User: The target is a DUF1573 domain-containing protein from a Saprospiraceae bacterium, possibly just one domain: MKNLGPVLTCTLIMPLFLAFTSPLPVHFDKAEHDFGIIAQGIPQKAVFILKNTSDQPLILKRVKGSCGCTATSHTQEPIVPGASTEIEATYNAKSIGSFTKTISVHTNLQDEPFVLTIKGTVKPAE

The starting antibody Fv is: VH: QVQLQESGPGLVAPSQSLSITCTVSGFSLTSDNINWVRQPPGKGLEWLGMIRQNGRTRYNSALKSRLSISKDNSKSQVFLKMNSLHTDDTARYYCARLWKAFLLYWGQGTTVTVSS VL: DIVLTQSPASLSASVGETVTITCRASGNVLSLLAWYQQKQGKSPQLLVYYADKLLDGVPSRFSGSGSGTQYSLKINSLQPDDFGSYYCQHSWIPSTFGGGTKLEIK

The predicted pose of the binder on its target:
């Protein structure tokens, strides 16, 4: 149909856009974890689920908390395309008051780290 | 148990197309990546391509214009098609399942001879 | 594409000897490298994954090492069952295999 080209070209922008967009390389179940109100001195763990949505193996080069108050755990094994892994962050809850801490996730799939957040408020243990 | 089995035509004439079926059991094609590898007689292994659980494909750079990989998840089958065959395409063709980024589970392979 | 250069192409050795096969990558493969053994007429069998991890059931006389662009497979105290062909493979996409090493036992 010779006369549908111009109009269909405009409507085909949607399919062409989808064909040109690269998938995001990873997907996190959440970017932030709020512990709410927690007791002083009782460590709290947050689990982030990371899915490899790219076409390449994913390597977690470094996972680092913004302070020594946040310990992290992650796999040393490559994550194949389509698979998921857990990143754990444990806050020690030693300092009373509100907190916001970050976790930097360095991968082979991009230069910029992915940034996760944990937050909450520590109250005296009683 | 994880099993893969290739089924192919045996003998094919030059310039024709090759079609091989990999039938799998013990796992789902919706959760795993399948790779194709060939080996000419007396020669080394050559990676041909892969199909992901979501149907995306990637191919050997030198062969991609002649290769097509597809699958039918409901039939547990993966298909390899190669067009414009040459006698150099004579080989044993394998399908294999990815495990920890590498090929642990292999079919027994099927031999395809490209000859007049 | 990353090219794997495997050496030697062929090797003869006696039972009880130690042999080393090398695999050099044209770019850093970040230890995403495996070693396979293939006996004549059989499918390849995975021996080593992630450069230095031995698959369960593979004899401990096999070991893998290396990083970056240089990798090795070592076979201590060679046994008659060890003859055959050996291949390295990286799992970046598109994947490639090394050219192979044929190991013959004298």
């Amino acid at each position: 149909m010779k006369n549908l080209g111009p109009v269909l070209t405009c409507t085909l922008i949607m399919p062409l856009f989808l064909a040109f967009t690269s998938p995001l390389p990873v997907h996190f179940d959440k970017a932030e974890h709020d512990f709410g109100i927690i007791a002083q001195g009782i460590p709290q763990k947050a689990v982030f689920i990371l899915k490899n949505t790219s076409d390449q193996p994913l390597i977690l080069k470094r996972v680092k908390g913004s302070c020594g108050c946040t310990a992290t755990s992650h796999t040393q094994e490559p994550i194949v395309p389509g698979a998921s892994t857990e990143i754990e962050a444990t806050y020690n809850a030693k300092s009373i008051g509100s907190f916001t801490k970050t976790i930097s996730v360095h991968t082979n799939l991009q230069d910029e780290p992915f940034v996760l957040t944990i937050k909450g408020t520590v109250k005296p243990a009683e | 148990q994880v099993q893969l089995q290739e089924s192919g035509p045996g003998l094919v004439a030059p310039s024709q197309s090759l079609s091989i079926t990999c039938t799998v059991s013990g796992f789902s094609l919706t959760s795993d990546n399948i790779n194709w590898v060939r080996q000419p007689p007396g020669k080394g292994l050559e990676w041909l391509g892969m199909i992901r659980q979501n149907g995306r494909t990637r191919y050997n750079s030198a062969l991609k214009s002649r290769l097509s990989i597809s699958k039918d998840n409901s039939k547990s089958q993966v298909f390899l098609k190669m067009n414009s065959l040459h006698t150099d395409d004579t080989a044993r063709y394998y399908c294999a399942r990815l495990w920890k980024a590498f090929l642990l589970y292999w079919g027994q392979g099927t031999t395809v001879t490209v000859s007049s | 594409d990353i090219v794997l250069t495997q050496s030697p192409a062929s090797l003869s050795a006696s039972v009880g000897e130690t042999v080393t096969i090398t695999c050099r990558a044209s770019g850093n493969v970040l230890s995403l490298l495996a070693w396979y053994q293939q006996k004549q007429g059989k499918s390849p069998q995975l021996l080593v994954y992630y450069a230095d991890k031995l698959l369960d059931g593979v004899p401990s006389r096999f070991s893998g090492s290396g990083s970056g662009t240089q990798y090795s497979l070592k076979i201590n105290s060679l046994q008659p069952d060890d003859f055959g062909s050996y291949y390295c493979q990286h799992s970046w996409i598109p994947s490639t295999f090394g050219g192979g090493t044929k190991l013959e036992i004298k």

Where does it sit?

Model: Mostly on target loops, where Pro57, Ile59, Pro78, Val80 and Pro81 offer nonpolar surface. Target Asp55 forms salt bridges with heavy-chain Arg52 and Arg56, and target Glu77 with heavy-chain Lys100. Numbering is sequential along each chain, not an antibody scheme. Every structure and binding verdict here is computed, not measured.

User: What does heavy-chain Gln53Phe with light-chain Trp92Leu do?

Model: Gln53 grazes target Pro81, Gly82 and Ala83, while Trp92 rests against target Pro57, Ile59 and Asn108. The mutant is predicted to bind worse than the start, which remains the baseline. It has no reliable modeled placement, so contacts cannot explain why.

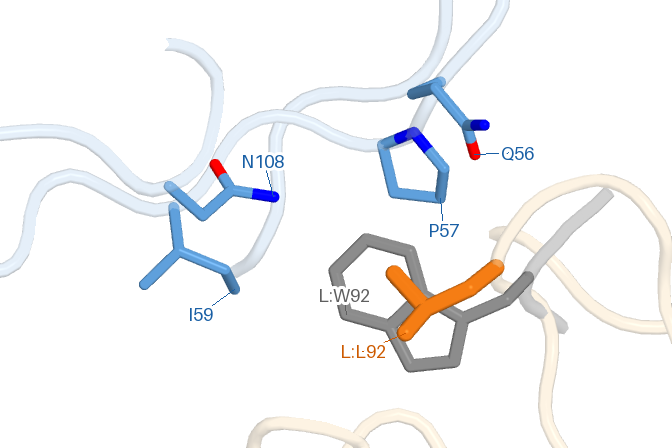
Light-chain Trp92Leu, with the old side chain gray, the new one orange, and target Gln56, Pro57, Ile59 and Asn108 blue. Dashes in these pictures mark polar contacts in a single prediction; a bond that most other predictions lack is treated as absent in the text.

User: And heavy-chain Arg52Leu with light-chain Leu30Asp?

Model: Besides pairing with target Asp55, Arg52 touches Pro81 and hydrogen-bonds to the Ser54 backbone. Leu30 lies against target Ile59. This mutant ranks far better and becomes the baseline. Leu52 packs against target Asp55 and Pro81, and Asp30 forms a salt bridge with target Lys61. Heavy-chain Asn33 gains a hydrogen bond to the target Pro81 backbone, while light-chain Trp92 leaves target Pro57 and Ile59. The new charge pair may matter, but neither change is tested alone.

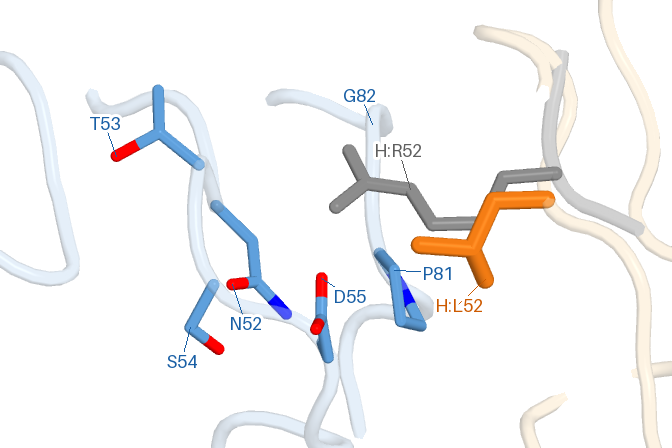
Heavy-chain Arg52Leu near target Ser54, Asp55 and Pro81.

User: What about heavy-chain Arg56Ile/Arg58Gly?

Model: Both arginines form salt bridges with target Asp55 in the baseline. Replacing them is predicted to impair binding, so they stay. Neither new residue keeps a steady target contact, which suggests that this aspartate needs positive charge nearby.

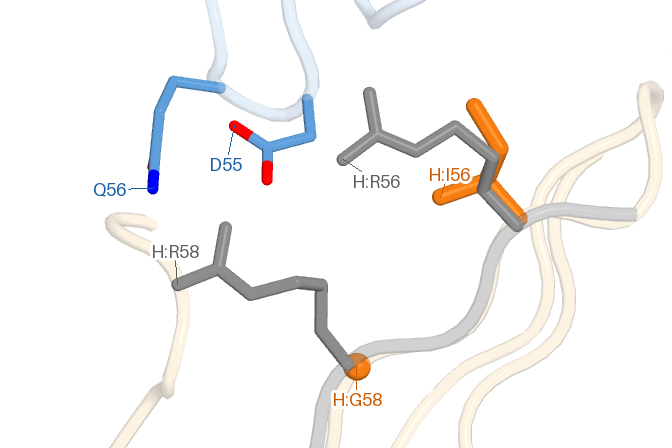
Heavy-chain Arg56Ile/Arg58Gly with target Asp55 and Gln56.

User: How does heavy-chain Asn33His/Gln53Phe fare?

Model: Asn33 hydrogen-bonds to the target Pro81 backbone, and Gln53 only brushes target Pro81 and Gly82. The mutant is expected to be a stronger binder, and both changes carry forward. His33 keeps the hydrogen bond and adds packing against target Val80 and Pro81, while Phe53 covers Pro81 and Gly82. Flat rings plausibly suit a proline and the exposed backbone of a glycine. Heavy-chain Ala101 also gains contact with target Pro57.

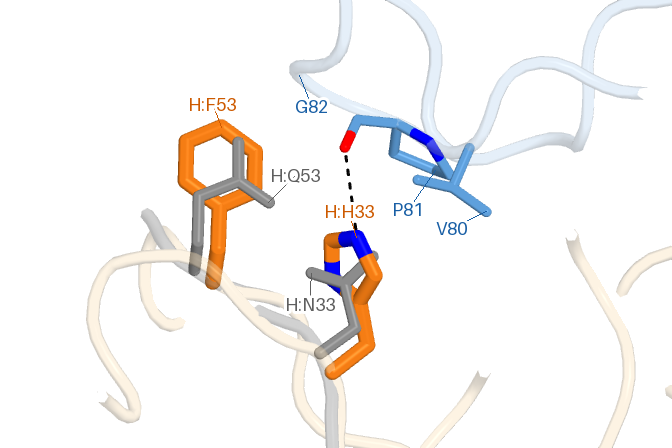
Heavy-chain Asn33His/Gln53Phe beside target Val80, Pro81 and Gly82.

User: Heavy-chain Phe102Val with light-chain Trp92Leu?

Model: Phe102 meets target Pro78, and Trp92 now lies against target Gln56 and Asn108. The mutant ranks about the same, and the baseline stands. Val102 has no steady contact and Leu92 just grazes target Gln56, so neither large ring seems essential here.

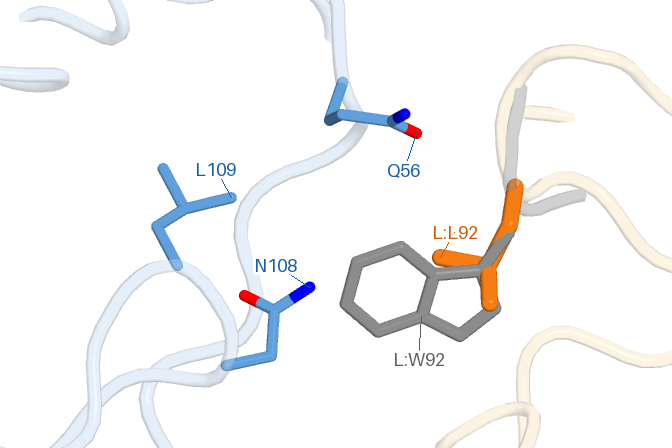
Light-chain Trp92Leu with target Gln56, Asn108 and Leu109.

User: What if heavy-chain His33Asn and light-chain Asp30Leu restore two starting residues?

Model: His33 contacts target Val80 and Pro81, and Asp30 pairs with target Lys61. This reversal is predicted to bind worse and is dropped. Asn33 keeps the backbone hydrogen bond without the packing, and Leu30 barely reaches target Ile59. The histidine's packing, the salt bridge or both probably contribute.

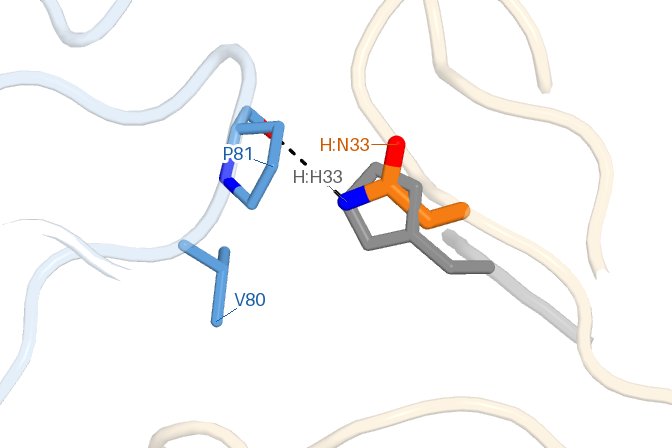
Heavy-chain His33Asn next to target Val80 and Pro81.

User: What happens with light-chain Lys53Arg/Ile93Met?

Model: Lys53 leans on target Glu77, while Ile93 packs against target Gln56 and hydrogen-bonds to it through its own backbone. The mutant ranks worse, leaving the baseline unchanged. Arg53 gains a salt bridge to target Glu77 and a hydrogen bond to the Gln76 backbone. However, Met93 keeps only its backbone bond, and heavy-chain Ala101 and Phe102 lose target Pro78. The lost packing may outweigh the added polar contacts.

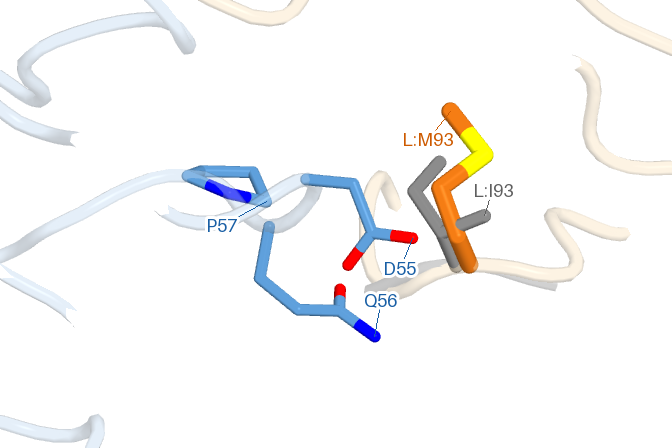
Light-chain Ile93Met near target Asp55, Gln56 and Pro57.

User: And heavy-chain Leu52Lys/Phe53Leu?

Model: Leu52 sits against target Asp55 and Pro81, and Phe53 against Pro81 and Gly82. A weaker binder is expected, so neither change is kept. Lys52 forms a salt bridge with target Asp55, but heavy-chain Arg56 loses its own, and Leu53 hardly reaches target Pro81 and Gly82. The mutant seems to swap one charge partner for another while giving up packing.

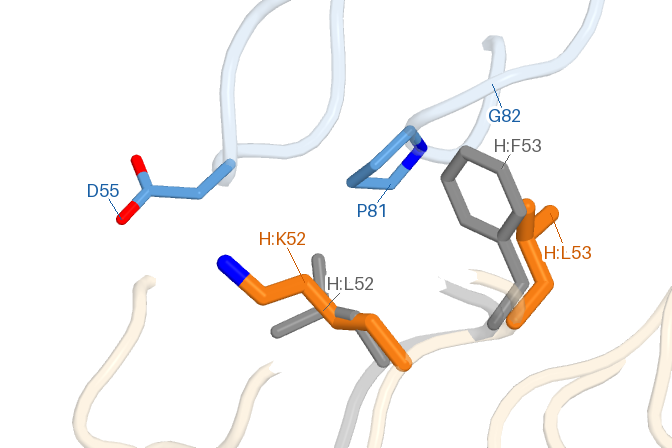
Heavy-chain Leu52Lys/Phe53Leu with target Asp55, Pro81 and Gly82.

User: How about heavy-chain Ala101Val with light-chain Trp92Leu?

Model: Ala101 nestles against target Pro57 and Pro78, and Trp92 against target Gln56 and Asn108. The pair is predicted to impair binding and is set aside. Val101 still touches both prolines and Leu92 touches target Gln56, but heavy-chain His33 loses target Pro81 and heavy-chain Leu52 loses target Asp55. Since Trp92Leu is tolerated alongside Phe102Val, the likelier cause is the branched valine nudging the heavy chain away.

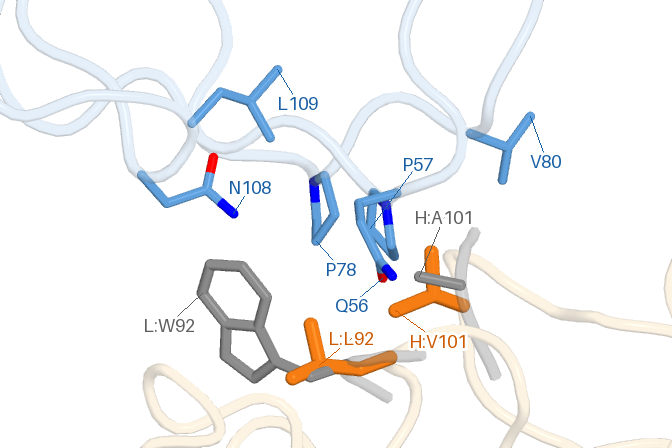
Heavy-chain Ala101Val and light-chain Trp92Leu among target Gln56, Pro57, Pro78 and Asn108.

User: And heavy-chain Ala101Ile with light-chain Trp92Asn?

Model: Again Ala101 starts on target Pro57 and Pro78, and Trp92 on target Gln56 and Asn108. This mutant ranks far worse, and the baseline holds. Ile101 keeps both prolines, Asn92 skims target Gln56 and Pro57, and the same heavy-chain His33 and Leu52 contacts disappear. That fits crowding at heavy-chain position 101, though the asparagine may share the blame.

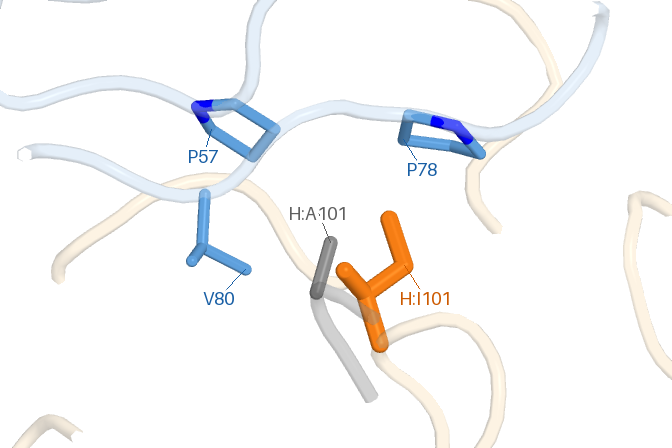
Heavy-chain Ala101Ile beside target Pro57, Pro78 and Val80.

User: What does light-chain Tyr49Arg/Ser91Tyr do?

Model: Tyr49, a framework residue, lightly touches target Glu77, as Ser91 does target Pro57. The mutant is predicted to bind far worse and is discarded. Arg49 forms a salt bridge with target Glu77 while heavy-chain Lys100 loses its bridge and packing there. Tyr91 only grazes target Gln56 and Pro57. The arginine may displace an existing partner, with the tyrosine adding bulk for little contact.

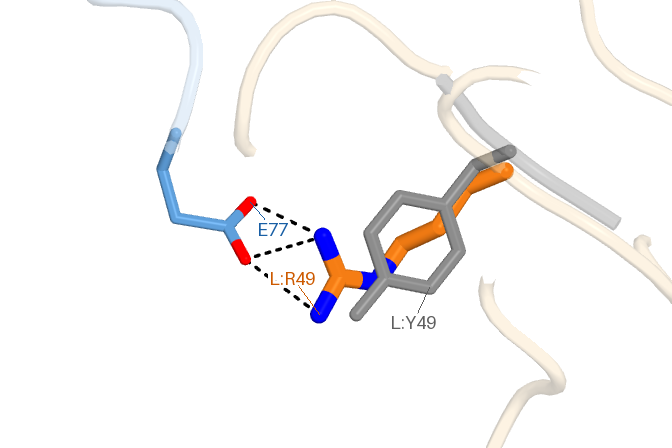
Light-chain Tyr49Arg with target Glu77.

User: Heavy-chain Leu98Val with light-chain Trp92Gln?

Model: Leu98 barely reaches target Val80, and Trp92 packs against target Gln56 and Asn108. Together the changes are predicted to improve binding, making this the baseline. Val98 and Gln92 only brush target Val80 and Gln56, respectively, and heavy-chain Phe102 loses its packing with target Pro78. The contacts do not explain the gain.

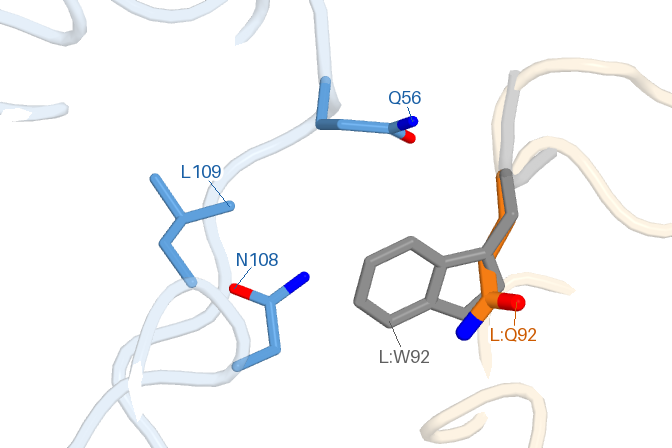
Light-chain Trp92Gln near target Gln56, Asn108 and Leu109.

User: What about heavy-chain His33Leu with light-chain Tyr50Arg?

Model: His33 packs against target Pro81 and bonds to its backbone, while Tyr50 covers target Ile59 and Pro78. The mutant is expected to be a weaker binder, so both residues stay. Leu33 touches target Val80, but its side chain cannot hydrogen-bond. Arg50 keeps target Pro78 and bonds to the Gln76 backbone, but leaves Ile59. Losing the hold on target Pro81 or the cover over Ile59 could account for this.

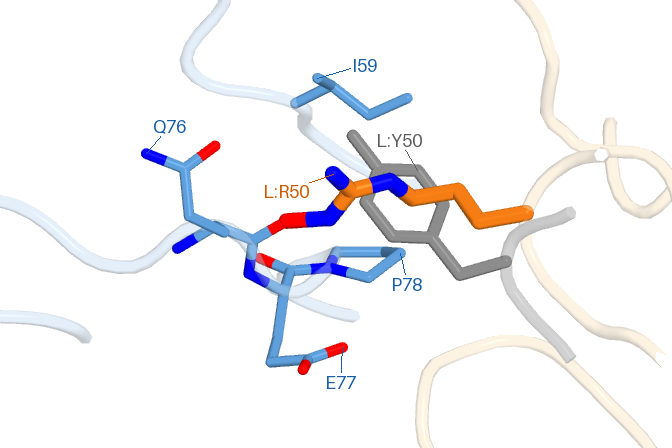
Light-chain Tyr50Arg among target Ile59, Gln76, Glu77 and Pro78.

User: And heavy-chain Arg56Gln with light-chain Ile93Leu?

Model: Arg56 packs and pairs with target Asp55, and Ile93 holds target Gln56. The mutant ranks far worse and is not adopted. Its placement is too uncertain to read contacts from. Glutamine cannot form the salt bridge, which is a plausible but unisolated cause.

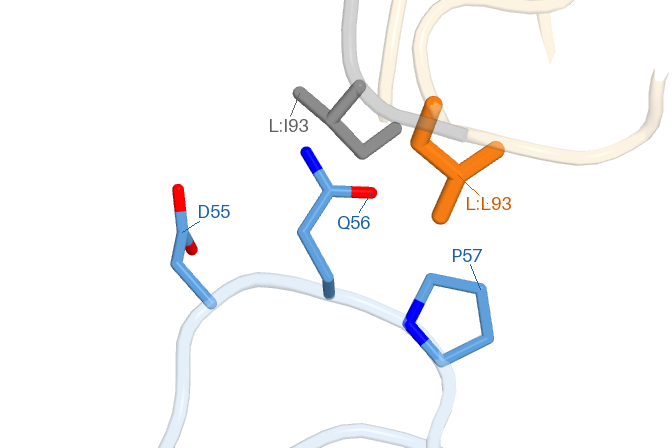
Light-chain Ile93Leu with target Asp55, Gln56 and Pro57.

User: How does heavy-chain His33Asn/Asn54Asp fare?

Model: His33 has its packing and hydrogen bond at target Pro81, while Asn54 has no steady contact. Predicted binding is about unchanged, and the baseline stays. Asn33 preserves the hydrogen bond, and Asp54 also lacks a steady partner. Heavy-chain Arg56 trades target Asp55 for backbone bonds to target Thr53 and Ser54, perhaps compensating. The histidine ring looks dispensable here, hinting that light-chain Asp30Leu drives the loss in the earlier reversal.

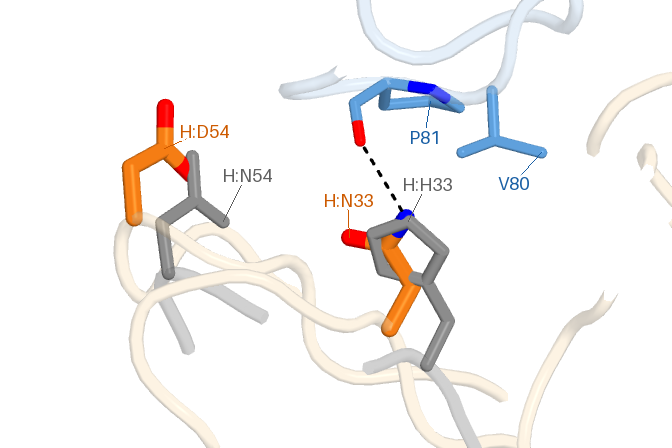
Heavy-chain His33Asn/Asn54Asp with target Val80 and Pro81.

User: Heavy-chain Ala101Phe with light-chain Asn28Lys?

Model: Ala101 touches target Pro57 and Pro78, and Asn28 has no lasting target contact. A far weaker binder is expected, and the changes are dropped. No dependable arrangement emerges to show why, though crowding by phenylalanine would fit the valine and isoleucine mutants.

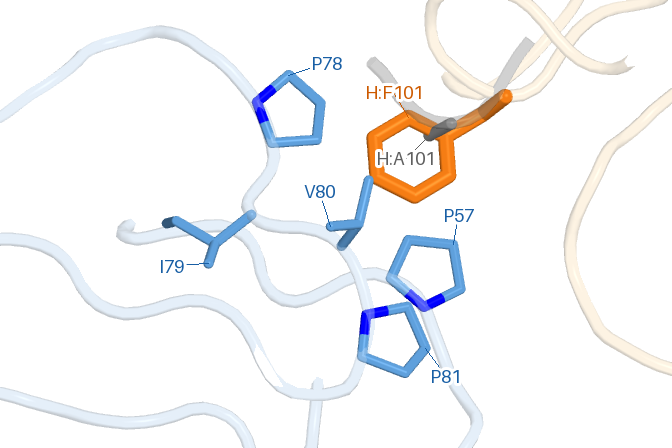
Heavy-chain Ala101Phe near target Pro57, Pro78, Val80 and Pro81.

User: What does light-chain Lys53Leu with heavy-chain Phe102Tyr do?

Model: Lys53 rests on target Glu77, and Phe102 now only grazes target Pro78. The mutant is predicted to bind worse, so the baseline remains. Leu53 and Tyr102 make the same contacts, which leaves the result unexplained, although less positive charge near the glutamate might matter.

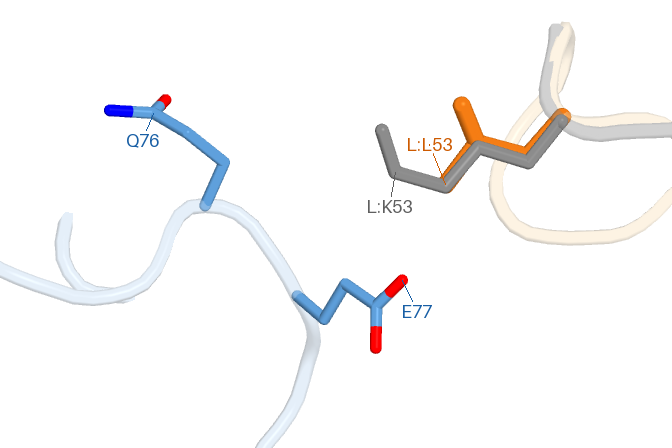
Light-chain Lys53Leu beside target Gln76 and Glu77.

User: Which design is best overall?

Model: The one carrying heavy-chain Asn33His/Arg52Leu/Gln53Phe/Leu98Val and light-chain Leu30Asp/Trp92Gln: VH: QVQLQESGPGLVAPSQSLSITCTVSGFSLTSDHINWVRQPPGKGLEWLGMILFNGRTRYNSALKSRLSISKDNSKSQVFLKMNSLHTDDTARYYCARVWKAFLLYWGQGTTVTVSS VL: DIVLTQSPASLSASVGETVTITCRASGNVDSLLAWYQQKQGKSPQLLVYYADKLLDGVPSRFSGSGSGTQYSLKINSLQPDDFGSYYCQHSQIPSTFGGGTKLEIK

It ranks far better than the start, with moderate confidence in its predicted interface.

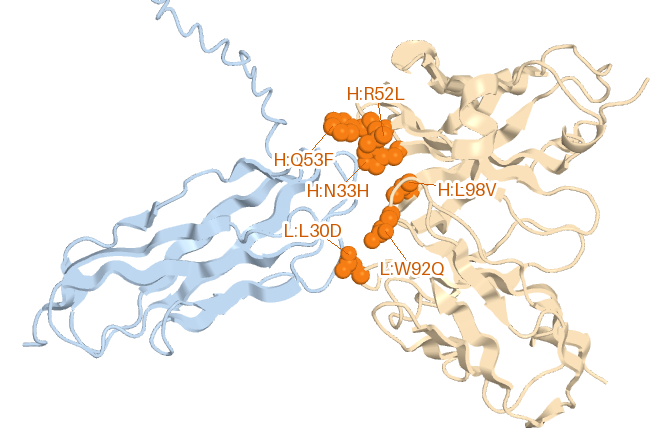
The whole final complex, with the target pale blue, the binder pale orange and side chains that differ from the start as orange spheres.

User: So what does this target want from a binder?

Model: The changes come in pairs, so single-position preferences are inferences. The predictions favor nonpolar packing flanked by matched charges: light-chain Asp30 for target Lys61, heavy-chain Arg56 for target Asp55, and heavy-chain Lys100 for target Glu77.

Around target Pro81, they favor heavy-chain Leu52, aromatic Phe53 and a hydrogen-bond donor at heavy-chain 33, such as histidine or asparagine. Light-chain Leu32 and Tyr50 cover target Ile59 and Pro78, light-chain Ile93 holds target Gln56, and a small heavy-chain Ala101 fits against target Pro57 and Pro78. Light-chain 92 does not appear to need a large ring.

They disfavor enlarging heavy-chain Ala101, stripping the remaining arginines from around target Asp55, adding positive residues that displace an existing salt bridge, and trading close packing for extra polar contacts.